Researcher: The target is a DNA-binding protein from Alphaproteobacteria, possibly a single domain of it: MLSKPFMTTQEIAELLKVREPTVRSWIHHQELRAIRLGREFRVAVKDLEAFVNEHATRAPSSGRETKDG

The starting binder is an antibody Fv with these variable domains: VH: DVKLQESGGGLVQPGGSLKLSCAASGFTVSSYSMSWVRQTPEKRLEWVAYITIGRGNTYYPDTVKGRFTISRDNAKNTLYLQMNSLKEDTAMYYCARGGDNIENPLLLAVWGAGTTVTVSS VL: DIQMTQSPSSLSASLGGKVTITCKASQDIFEELAWYQHKPGKGPRLLIHYADELEPGIPSRFSGSGSGRDYSFSISNLEPEDIATYYCLQIFGPYTFGGGTKLEIK

In silico complex, binder last:
């Protein structure tokens, strides 16, 4: 039995202040790992943290190497 | 300036192999999702390969799965497309970079000018 | 796969006029749609993302709209530089493009 909490795509969207379909698009492109549970996704908190850390590291560097949209 | 430059295109026989390169400047290839997209002679655009940020998971459409491999070399800041068992693959091949922020990492935001692959006997 | 049906396949219009191009998705794509301009010898240029958000530096005579499965792209006050082929792209799922619209100015 998993002991760590899982989050829904709606909960992630609220946490990150993005639209829920955007979270699903990350999953569909394999950028955010998820478990498919019927018609819904569940994301382990560890996997969400890894996703955010990858983008957070890029965001500070990207601000100097790339243009914001 | 952010730039992408494809190379390695050419004439190849059916069943042959070719490796395309995409040199990147102004950004680090491992910090973005990267894609290969081709334009067929009929002017249709088709995605053919995707590599994720960081860990570099890859995926492909069924039309090229098992024949094409996307990869990158961080030391050379270069993206590659290895194409094997070539058949109906004549096209202009573009590399494209994902978007800058967490909301749009999937957006194909920056493109190269392309390199031509012709499969002909 | 999500199919994108783009119409029309070609267009001819007068300078200063307005044109509209449509893309229809085979399922809801939740405004995860971009529009591109493609000129020979160059890579595609991103014009619009999220169906209606204009990219920085793109003239305001370009616009997009739509939701669900149905999306539209318009160019008003047509200029000679707008001669190009235009494509929609859905990014909700694995990328698929519309078939393209070749625009000519007469």
């Amino acid at each position: 039995m998993l002991s760590k909490p899982f989050m829904t795509t709606q909960e992630i969207a609220e946490l990150l202040k993005v639209r829920e379909p955007t979270v699903r698009s990350w999953i569909h492109h394999q950028e955010l790992r998820a478990i498919r549970l019927g018609r819904e996704f569940r994301v382990a908190v560890k996997d969400l943290e890894a996703f955010v850390n990858e983008h957070a590291t890029r965001a500070p560097s990207s601000g100097r190497e790339t243009k914001d949209g | 300036d952010v730039k992408l430059q494809e190379s390695g295109g050419g004439l190849v026989q059916p069943g042959g192999s070719l490796k395309l390169s995409c040199a990147a400047s102004g950004f680090t290839v491992s910090s973005y999702s990267m894609s290969w997209v081709r334009q067929t002679p009929e002017k249709r655009l088709e995605w053919v390969a995707y590599i994720t940020i960081g860990r570099g998971n890859t995926y492909y459409p069924d039309t090229v799965k098992g024949r094409f491999t996307i990869s990158r070399d961080n030391a050379k800041n270069t993206l590659y497309l290895q194409m094997n068992s070539l058949k109906e693959d004549t096209a202009m091949y573009y590399c494209a970079r994902g978007g800058d922020n967490i909301e749009n990492p999937l957006l194909l935001a920056v493109w190269g000018a392309g390199t031509t692959v012709t499969v002909s006997s | 796969d999500i199919q994108m049906t783009q119409s029309p396949s070609s267009l001819s219009a007068s300078l200063g006029g307005k044109v509209t191009i449509t893309c229809k998705a085979s399922q809801d794509i939740f405004e995860e749609l971009a529009w591109y301009q493609h000129k020979p010898g160059k890579g595609p240029r991103l014009l619009i993302h999220y169906a209606d958000e204009l990219e920085p530096g793109i003239p305001s005579r370009f616009s997009g709209s739509g939701s669900g499965r149905d999306y539209s792209f318009s160019i008003s006050n047509l200029e000679p530089e707008d001669i190009a082929t235009y494509y929609c792209l859905q990014i909700f799922g694995p990328y698929t493009f519309g078939g393209g619209t070749k625009l000519e100015i007469k």

Where does it sit?

Modeller: The site is largely helical, covering parts of the target from Val18 to Glu31 and from Phe51 to Ser61. Numbering runs sequentially along each chain, without an antibody scheme. Every structure and outcome here is computed, and none comes from measurement.

Researcher: Taking the best design so far as the reference, what does heavy-chain p.Pro105Asn in CDR-H3 do?

Modeller: Predicted binding is improved, and this candidate becomes the reference. Proline rests against target Trp26 and His55. Asparagine gives up Trp26 but stays against His55 and hydrogen-bonds to it, while heavy-chain Arg55 gains a salt bridge to target Glu54. The polar gains plausibly outweigh the lost packing.

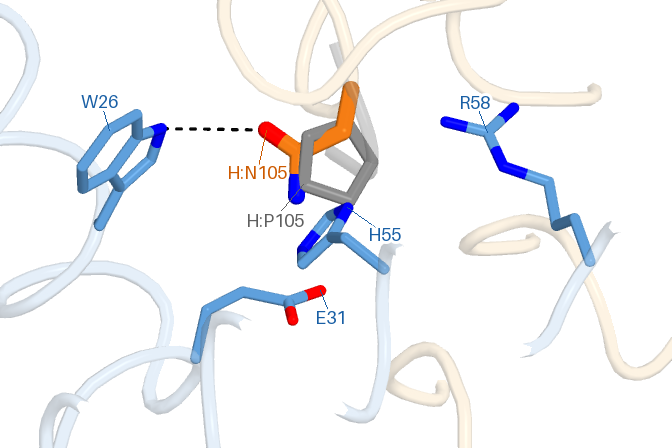
Heavy-chain p.Pro105Asn is shown with the old side chain gray, the new one orange, and target Trp26, Glu31, His55 and Arg58 blue. In every panel, a dashed line is a polar contact in that particular model; the discussion ignores those that don't recur across predictions.

Researcher: And light-chain p.Tyr95Gln in CDR-L3?

Modeller: It is predicted to be severely damaging. Tyrosine lies against target His29, whereas the glutamine candidate cannot be placed reliably on the target. Its contacts are therefore unknown, but a flexible amide may be a poor substitute for a broad ring beside histidine.

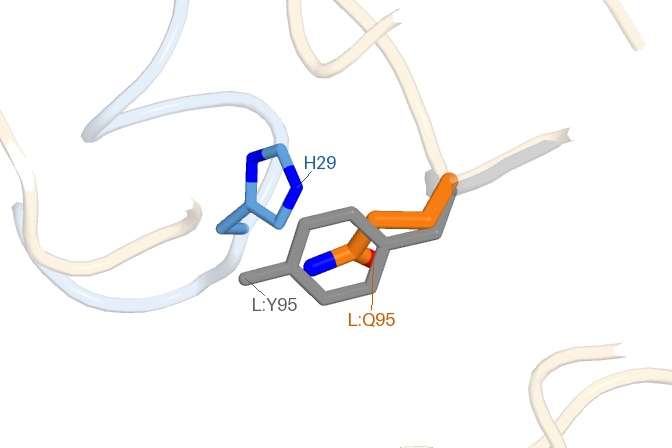
Light-chain p.Tyr95Gln is overlaid on the earlier design's pose, beside target His29.

Researcher: How about heavy-chain p.Gly56Glu in CDR-H2?

Modeller: The predicted effect is negative. Glycine only grazes target Gly69, and glutamate finds no consistent partner, so the contacts do not explain the decline.

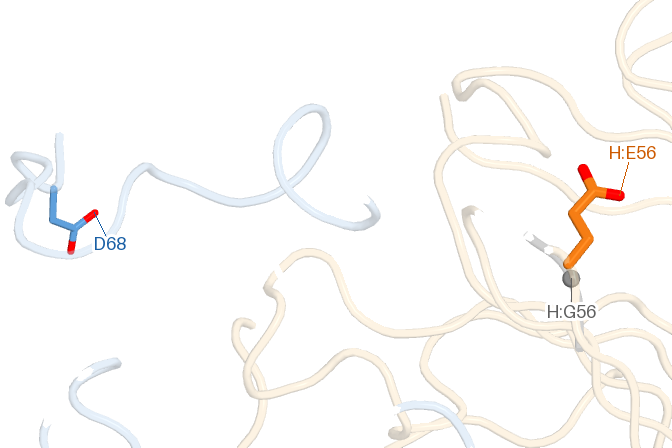
Heavy-chain p.Gly56Glu appears with target Asp68.

Researcher: What if heavy-chain p.Asn105Pro comes with light-chain p.Gly93Asn in CDR-L3?

Modeller: That candidate is far inferior by the score. In the reference, heavy-chain Asn105 hydrogen-bonds to target His55, and the light-chain Gly93 backbone to target His29. With both changed, no dependable pose emerges. The starting design has a pose with proline, which casts suspicion on light-chain Asn93, though undoing the earlier gain may also contribute.

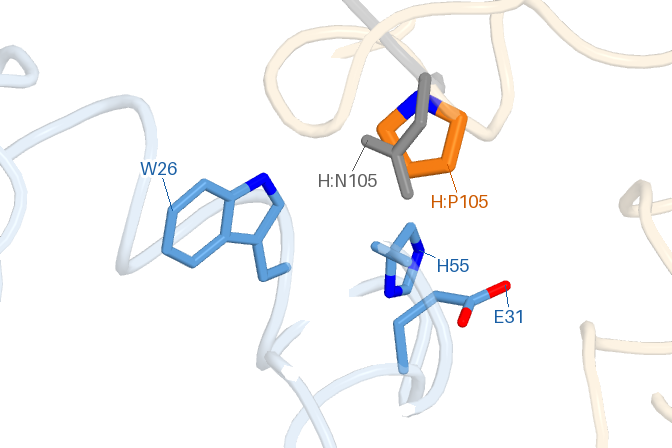
Heavy-chain p.Asn105Pro is drawn with target Trp26, Glu31 and His55.

Researcher: What happens with light-chain p.Phe30Ser in CDR-L1?

Modeller: Predicted affinity is much lower. Serine keeps the backbone hydrogen bond to target Arg19 and the contact with Pro21, but no longer reaches Arg24. Heavy-chain Tyr59 also parts from target His29. An aromatic ring can cover an arginine's long side chain, and serine is probably too small for that.

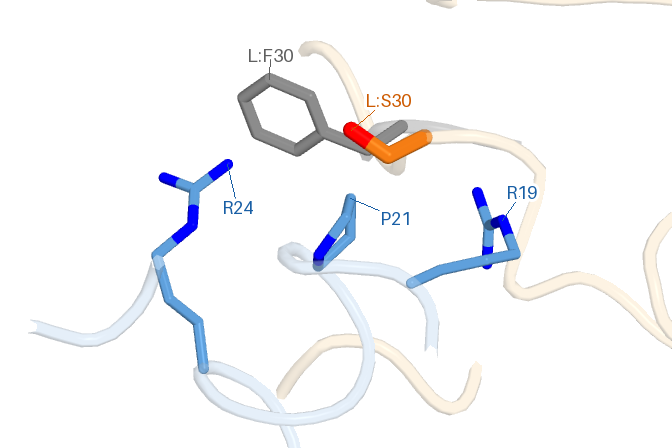
Light-chain p.Phe30Ser is shown near target Arg19, Pro21 and Arg24.

Researcher: And heavy-chain p.Gly99Asn in CDR-H3?

Modeller: Predicted binding is reduced. Glycine brushes target Arg58, and the mutation brings a backbone hydrogen bond to it, so contacts alone do not account for the result. Glycine may allow a loop shape that is costlier with asparagine.

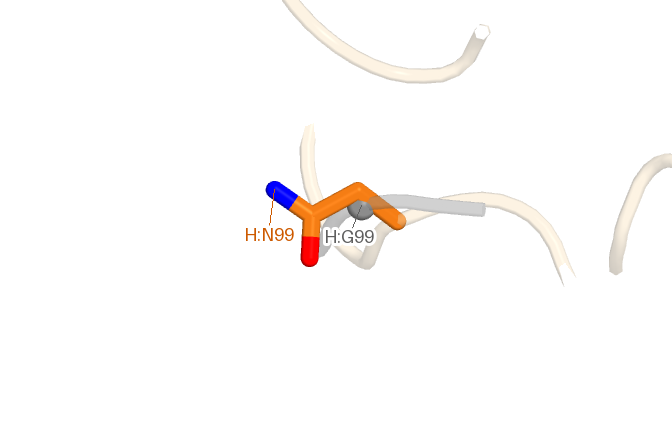
Heavy-chain p.Gly99Asn has no target residue close enough to draw.

Researcher: What about heavy-chain p.Ile53Val in CDR-H2?

Modeller: It is predicted to be tolerated, with no gain, so the reference stays. Both side chains lie against target Glu54 and His55, suggesting that isoleucine's extra carbon adds little.

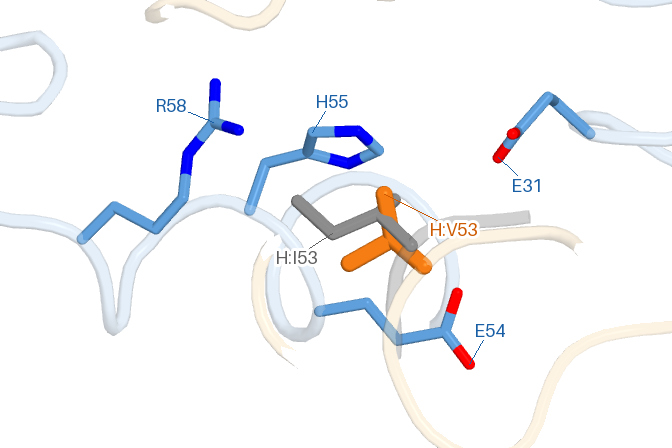
Heavy-chain p.Ile53Val appears among target Glu31, Glu54, His55 and Arg58.

Researcher: How does heavy-chain p.Tyr50Lys, in the same loop, fare?

Modeller: The predicted effect is positive, and lysine joins the reference. Tyrosine touches target Glu31 and hydrogen-bonds to it. Lysine forms a salt bridge there and a hydrogen bond to target His29. Heavy-chain Tyr59 meanwhile trades its His29 contact for a hydrogen bond to the target's Gln30 backbone. Pairing the carboxylate with a positive charge is the likely benefit.

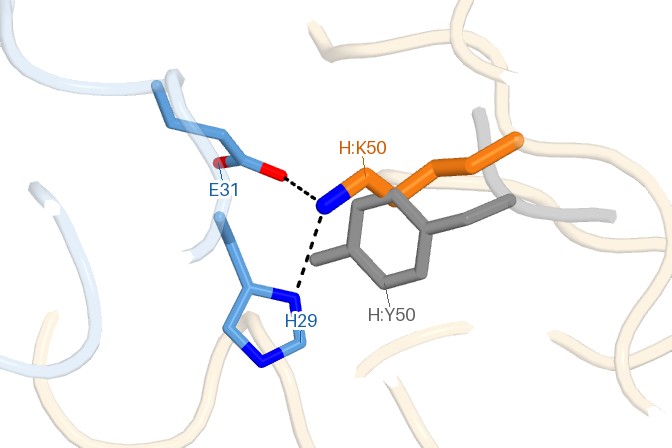
Heavy-chain p.Tyr50Lys is drawn with target His29 and Glu31.

Researcher: And light-chain p.Phe92Trp in CDR-L3?

Modeller: Predicted binding is sharply reduced. Tryptophan meets target Pro21, Arg24 and His28 just as phenylalanine does, but the binder shifts. Heavy-chain Ser31 loses its packing against target Arg58, and light-chain Phe30 comes away from target Arg24. The larger ring seems to fit only at the expense of other contacts.

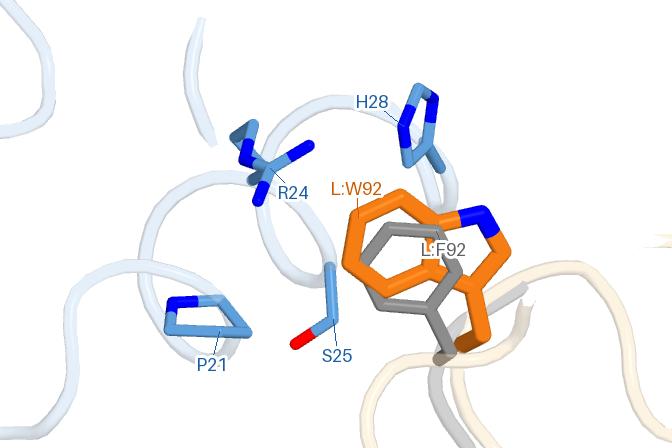
Light-chain p.Phe92Trp is shown with target Pro21, Arg24, Ser25 and His28.

Researcher: What comes of pairing heavy-chain p.Ser31Lys in CDR-H1 with heavy-chain p.Asp100Tyr in CDR-H3?

Modeller: Predicted binding is essentially unchanged, and neither is kept. Both positions lose backbone hydrogen bonds to target Arg58, though lysine still leans on it. The pose moves, and tyrosine meets target Thr57 and Lys67, with a backbone hydrogen bond to Asp68. Gains and losses may cancel, but the mutations' separate effects are unknown.

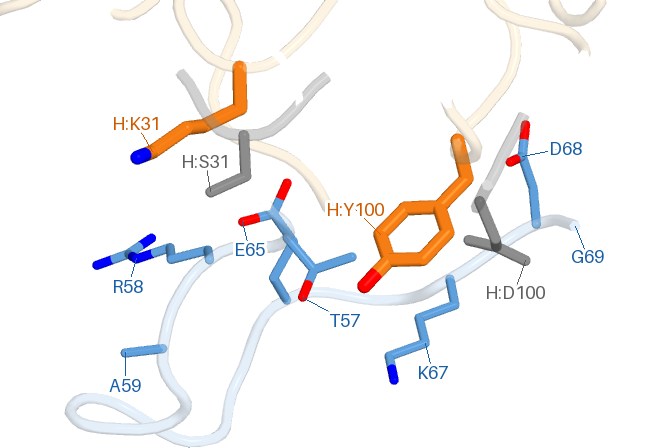
Heavy-chain p.Asp100Tyr and p.Ser31Lys appear with target residues including Thr57, Arg58, Lys67 and Asp68.

Researcher: What does heavy-chain p.Ile102Thr do in CDR-H3?

Modeller: Predicted affinity is lower. Isoleucine nestles among target Trp26, Phe51, Val52 and His55, with a backbone hydrogen bond to Trp26. Threonine loses that bond and the Val52 contact, while gaining a hydrogen bond to His55. This mostly hydrophobic patch appears to prefer the larger, nonpolar side chain.

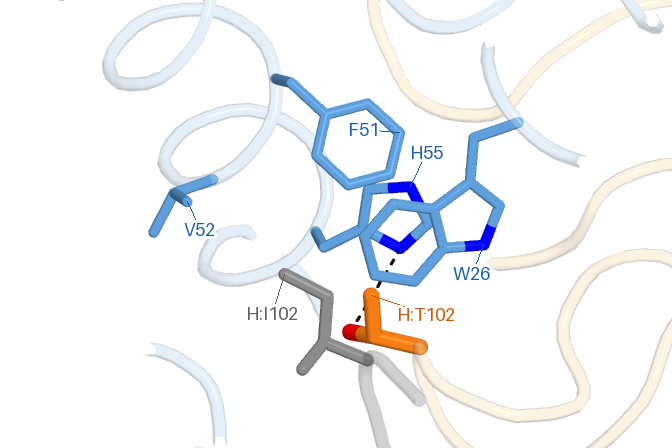
Heavy-chain p.Ile102Thr is drawn among target Trp26, Phe51, Val52 and His55.

Researcher: And heavy-chain p.Tyr32Gln in CDR-H1 together with heavy-chain p.Glu103Ser in CDR-H3?

Modeller: The predicted effect is about neutral, and the reference stands. Glutamine drops tyrosine's contact with target Arg58, and heavy-chain Ser31 stops packing there too. Where glutamate rests on target Val18, serine only skims Val18, Thr22 and Trp26. Neither original side chain looks essential, although they are judged only as a pair.

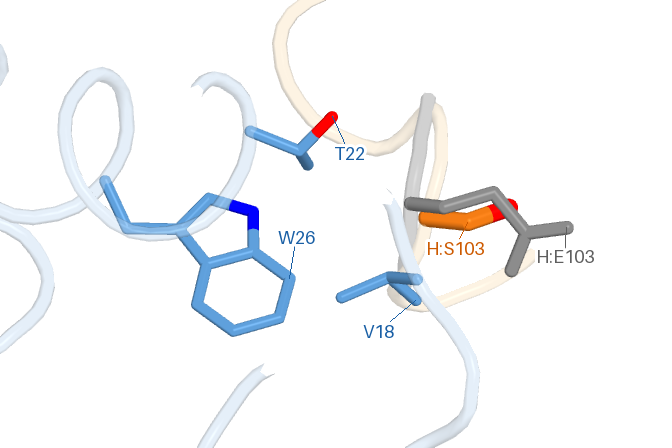
Heavy-chain p.Glu103Ser is shown with target Val18, Thr22 and Trp26.

Researcher: How about heavy-chain p.Ile102His?

Modeller: This mutation is predicted to be highly damaging. Histidine retains contact with target Trp26 and His55, but loses Phe51, Val52 and the backbone bond to Trp26. Together with threonine's result, this suggests that the patch needs aliphatic bulk, which a flat, polar ring supplies poorly.

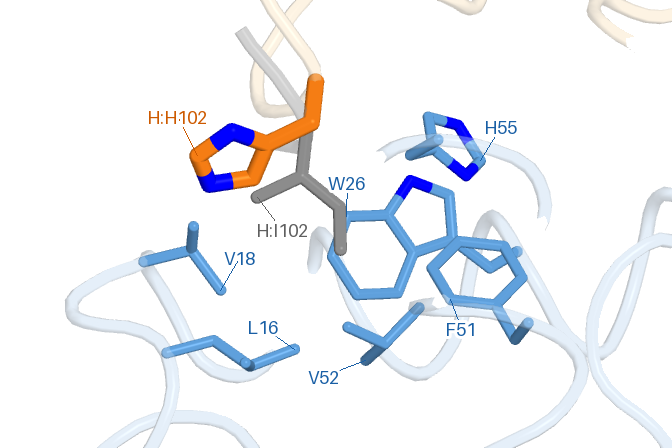
Heavy-chain p.Ile102His appears with target Leu16, Val18, Trp26, Phe51, Val52 and His55.

Researcher: What about heavy-chain p.Gly26Tyr in CDR-H1 plus heavy-chain p.Asn101Met in CDR-H3?

Modeller: The candidate is roughly level by the score and is not adopted. Heavy-chain position 26 swaps a glancing contact with target Ser61 for one with Arg64, and position 101 stays at the fringe of target Arg58. Heavy-chain Arg55 loses its salt bridge to target Glu54. Neither new side chain seems engaged enough to matter.

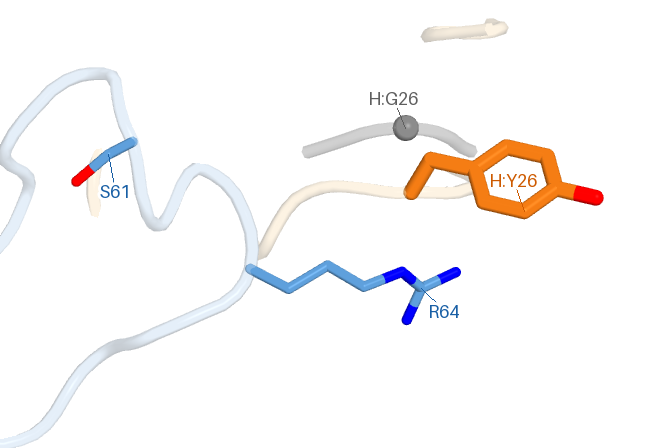
Heavy-chain p.Gly26Tyr is drawn with target Ser61 and Arg64.

Researcher: And heavy-chain p.Ile53Pro with light-chain p.Gly93Thr?

Modeller: The pair is predicted to be advantageous, and both enter the reference. Proline meets target Glu54 and His55, where isoleucine in the outgoing reference meets only His55. Threonine preserves the backbone hydrogen bond to target His29 and adds packing against His28.

Elsewhere, heavy-chain Tyr59 gains contact with target Glu31, light-chain Phe92 with target Ser25, and light-chain Pro94 with target His29. Heavy-chain Ile102 loses its backbone bond to target Trp26. A closer overall fit may explain the gain, but neither mutation can take the credit alone.

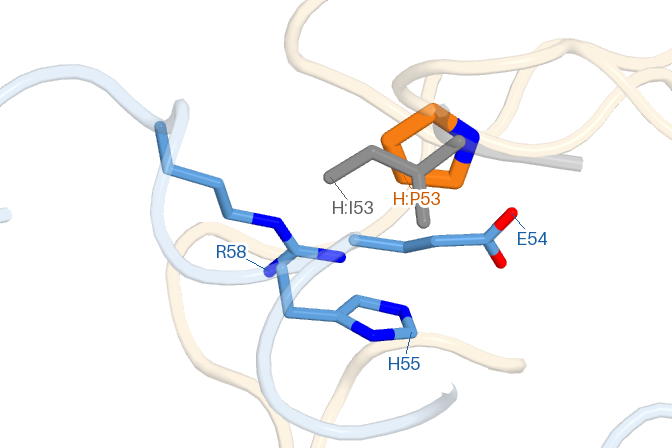
Heavy-chain p.Ile53Pro is shown with target Glu54, His55 and Arg58.

Researcher: What happens with heavy-chain p.Asn101Gly?

Modeller: Predicted affinity is about the same, so asparagine stays. Its faint contacts with target Arg58 and Ser61 disappear with glycine, and light-chain Phe92 leaves target Ser25. These contacts apparently contribute little.

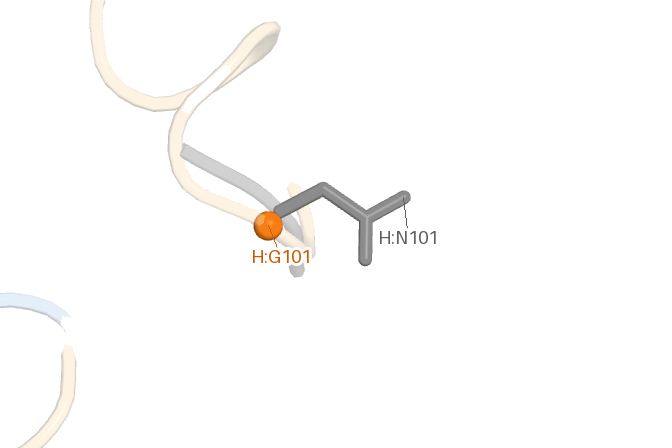
Heavy-chain p.Asn101Gly is shown with the old binder overlaid on the new pose and no target residue near enough to draw.

Researcher: And heavy-chain p.Ile51Lys in CDR-H2?

Modeller: It is predicted to be tolerated without benefit, and is not carried forward. Neither residue makes lasting contact with the target. Target Glu54 gains a hydrogen bond from heavy-chain Thr52 and loses its salt bridge with heavy-chain Arg55, possibly an even exchange.

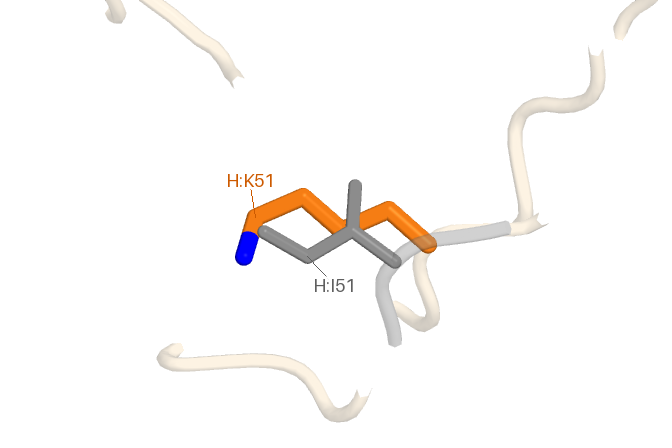
Heavy-chain p.Ile51Lys appears with no target residue within drawing distance.

Researcher: Which design is best overall?

Modeller: The one combining heavy-chain p.Tyr50Lys, p.Ile53Pro and p.Pro105Asn with light-chain p.Gly93Thr. It is far superior to the start by the score, and its interface is predicted with confidence. Its sequence is: VH: DVKLQESGGGLVQPGGSLKLSCAASGFTVSSYSMSWVRQTPEKRLEWVAKITPGRGNTYYPDTVKGRFTISRDNAKNTLYLQMNSLKEDTAMYYCARGGDNIENNLLLAVWGAGTTVTVSS VL: DIQMTQSPSSLSASLGGKVTITCKASQDIFEELAWYQHKPGKGPRLLIHYADELEPGIPSRFSGSGSGRDYSFSISNLEPEDIATYYCLQIFTPYTFGGGTKLEIK

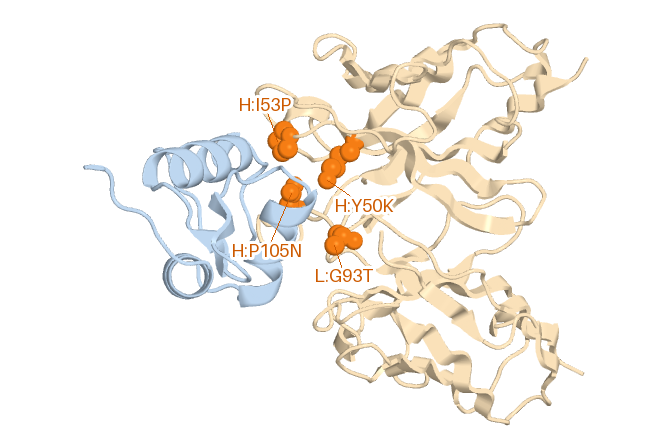
The whole final complex shows the target in pale blue, the binder in pale orange, and side chains that differ from the start as orange spheres.

Researcher: What does this target want from a binder?

Modeller: The predictions favor well-fitted hydrophobic contacts with matched polar partners nearby. On the heavy chain, that means aliphatic Ile102 against target Trp26, Phe51, Val52 and His55, positive Lys50 at target Glu31, and the Asn105 amide hydrogen-bonding to target His55 and, in the final design, Glu31. Heavy-chain Leu106 covers target Ser25, Trp26 and His29, though no candidate tests it.

On the light chain, they favor aromatic rings: Phe30 and Phe92 over target Pro21 and Arg24, and Tyr95 against target His29. Light-chain Thr93 and heavy-chain Pro53, both compact, are favored as a pair.

They disfavor polar replacements for heavy-chain Ile102, loss of the light-chain rings at 30 or 95, tryptophan at light-chain 92, and probably asparagine at light-chain 93. Heavy-chain Gly56 and Gly99 are preferred over glutamate and asparagine respectively, despite sparse contacts. The mutations tried at heavy-chain 26, 31, 32, 51, 100, 101 and 103, mostly in pairs, leave predicted binding about where it is.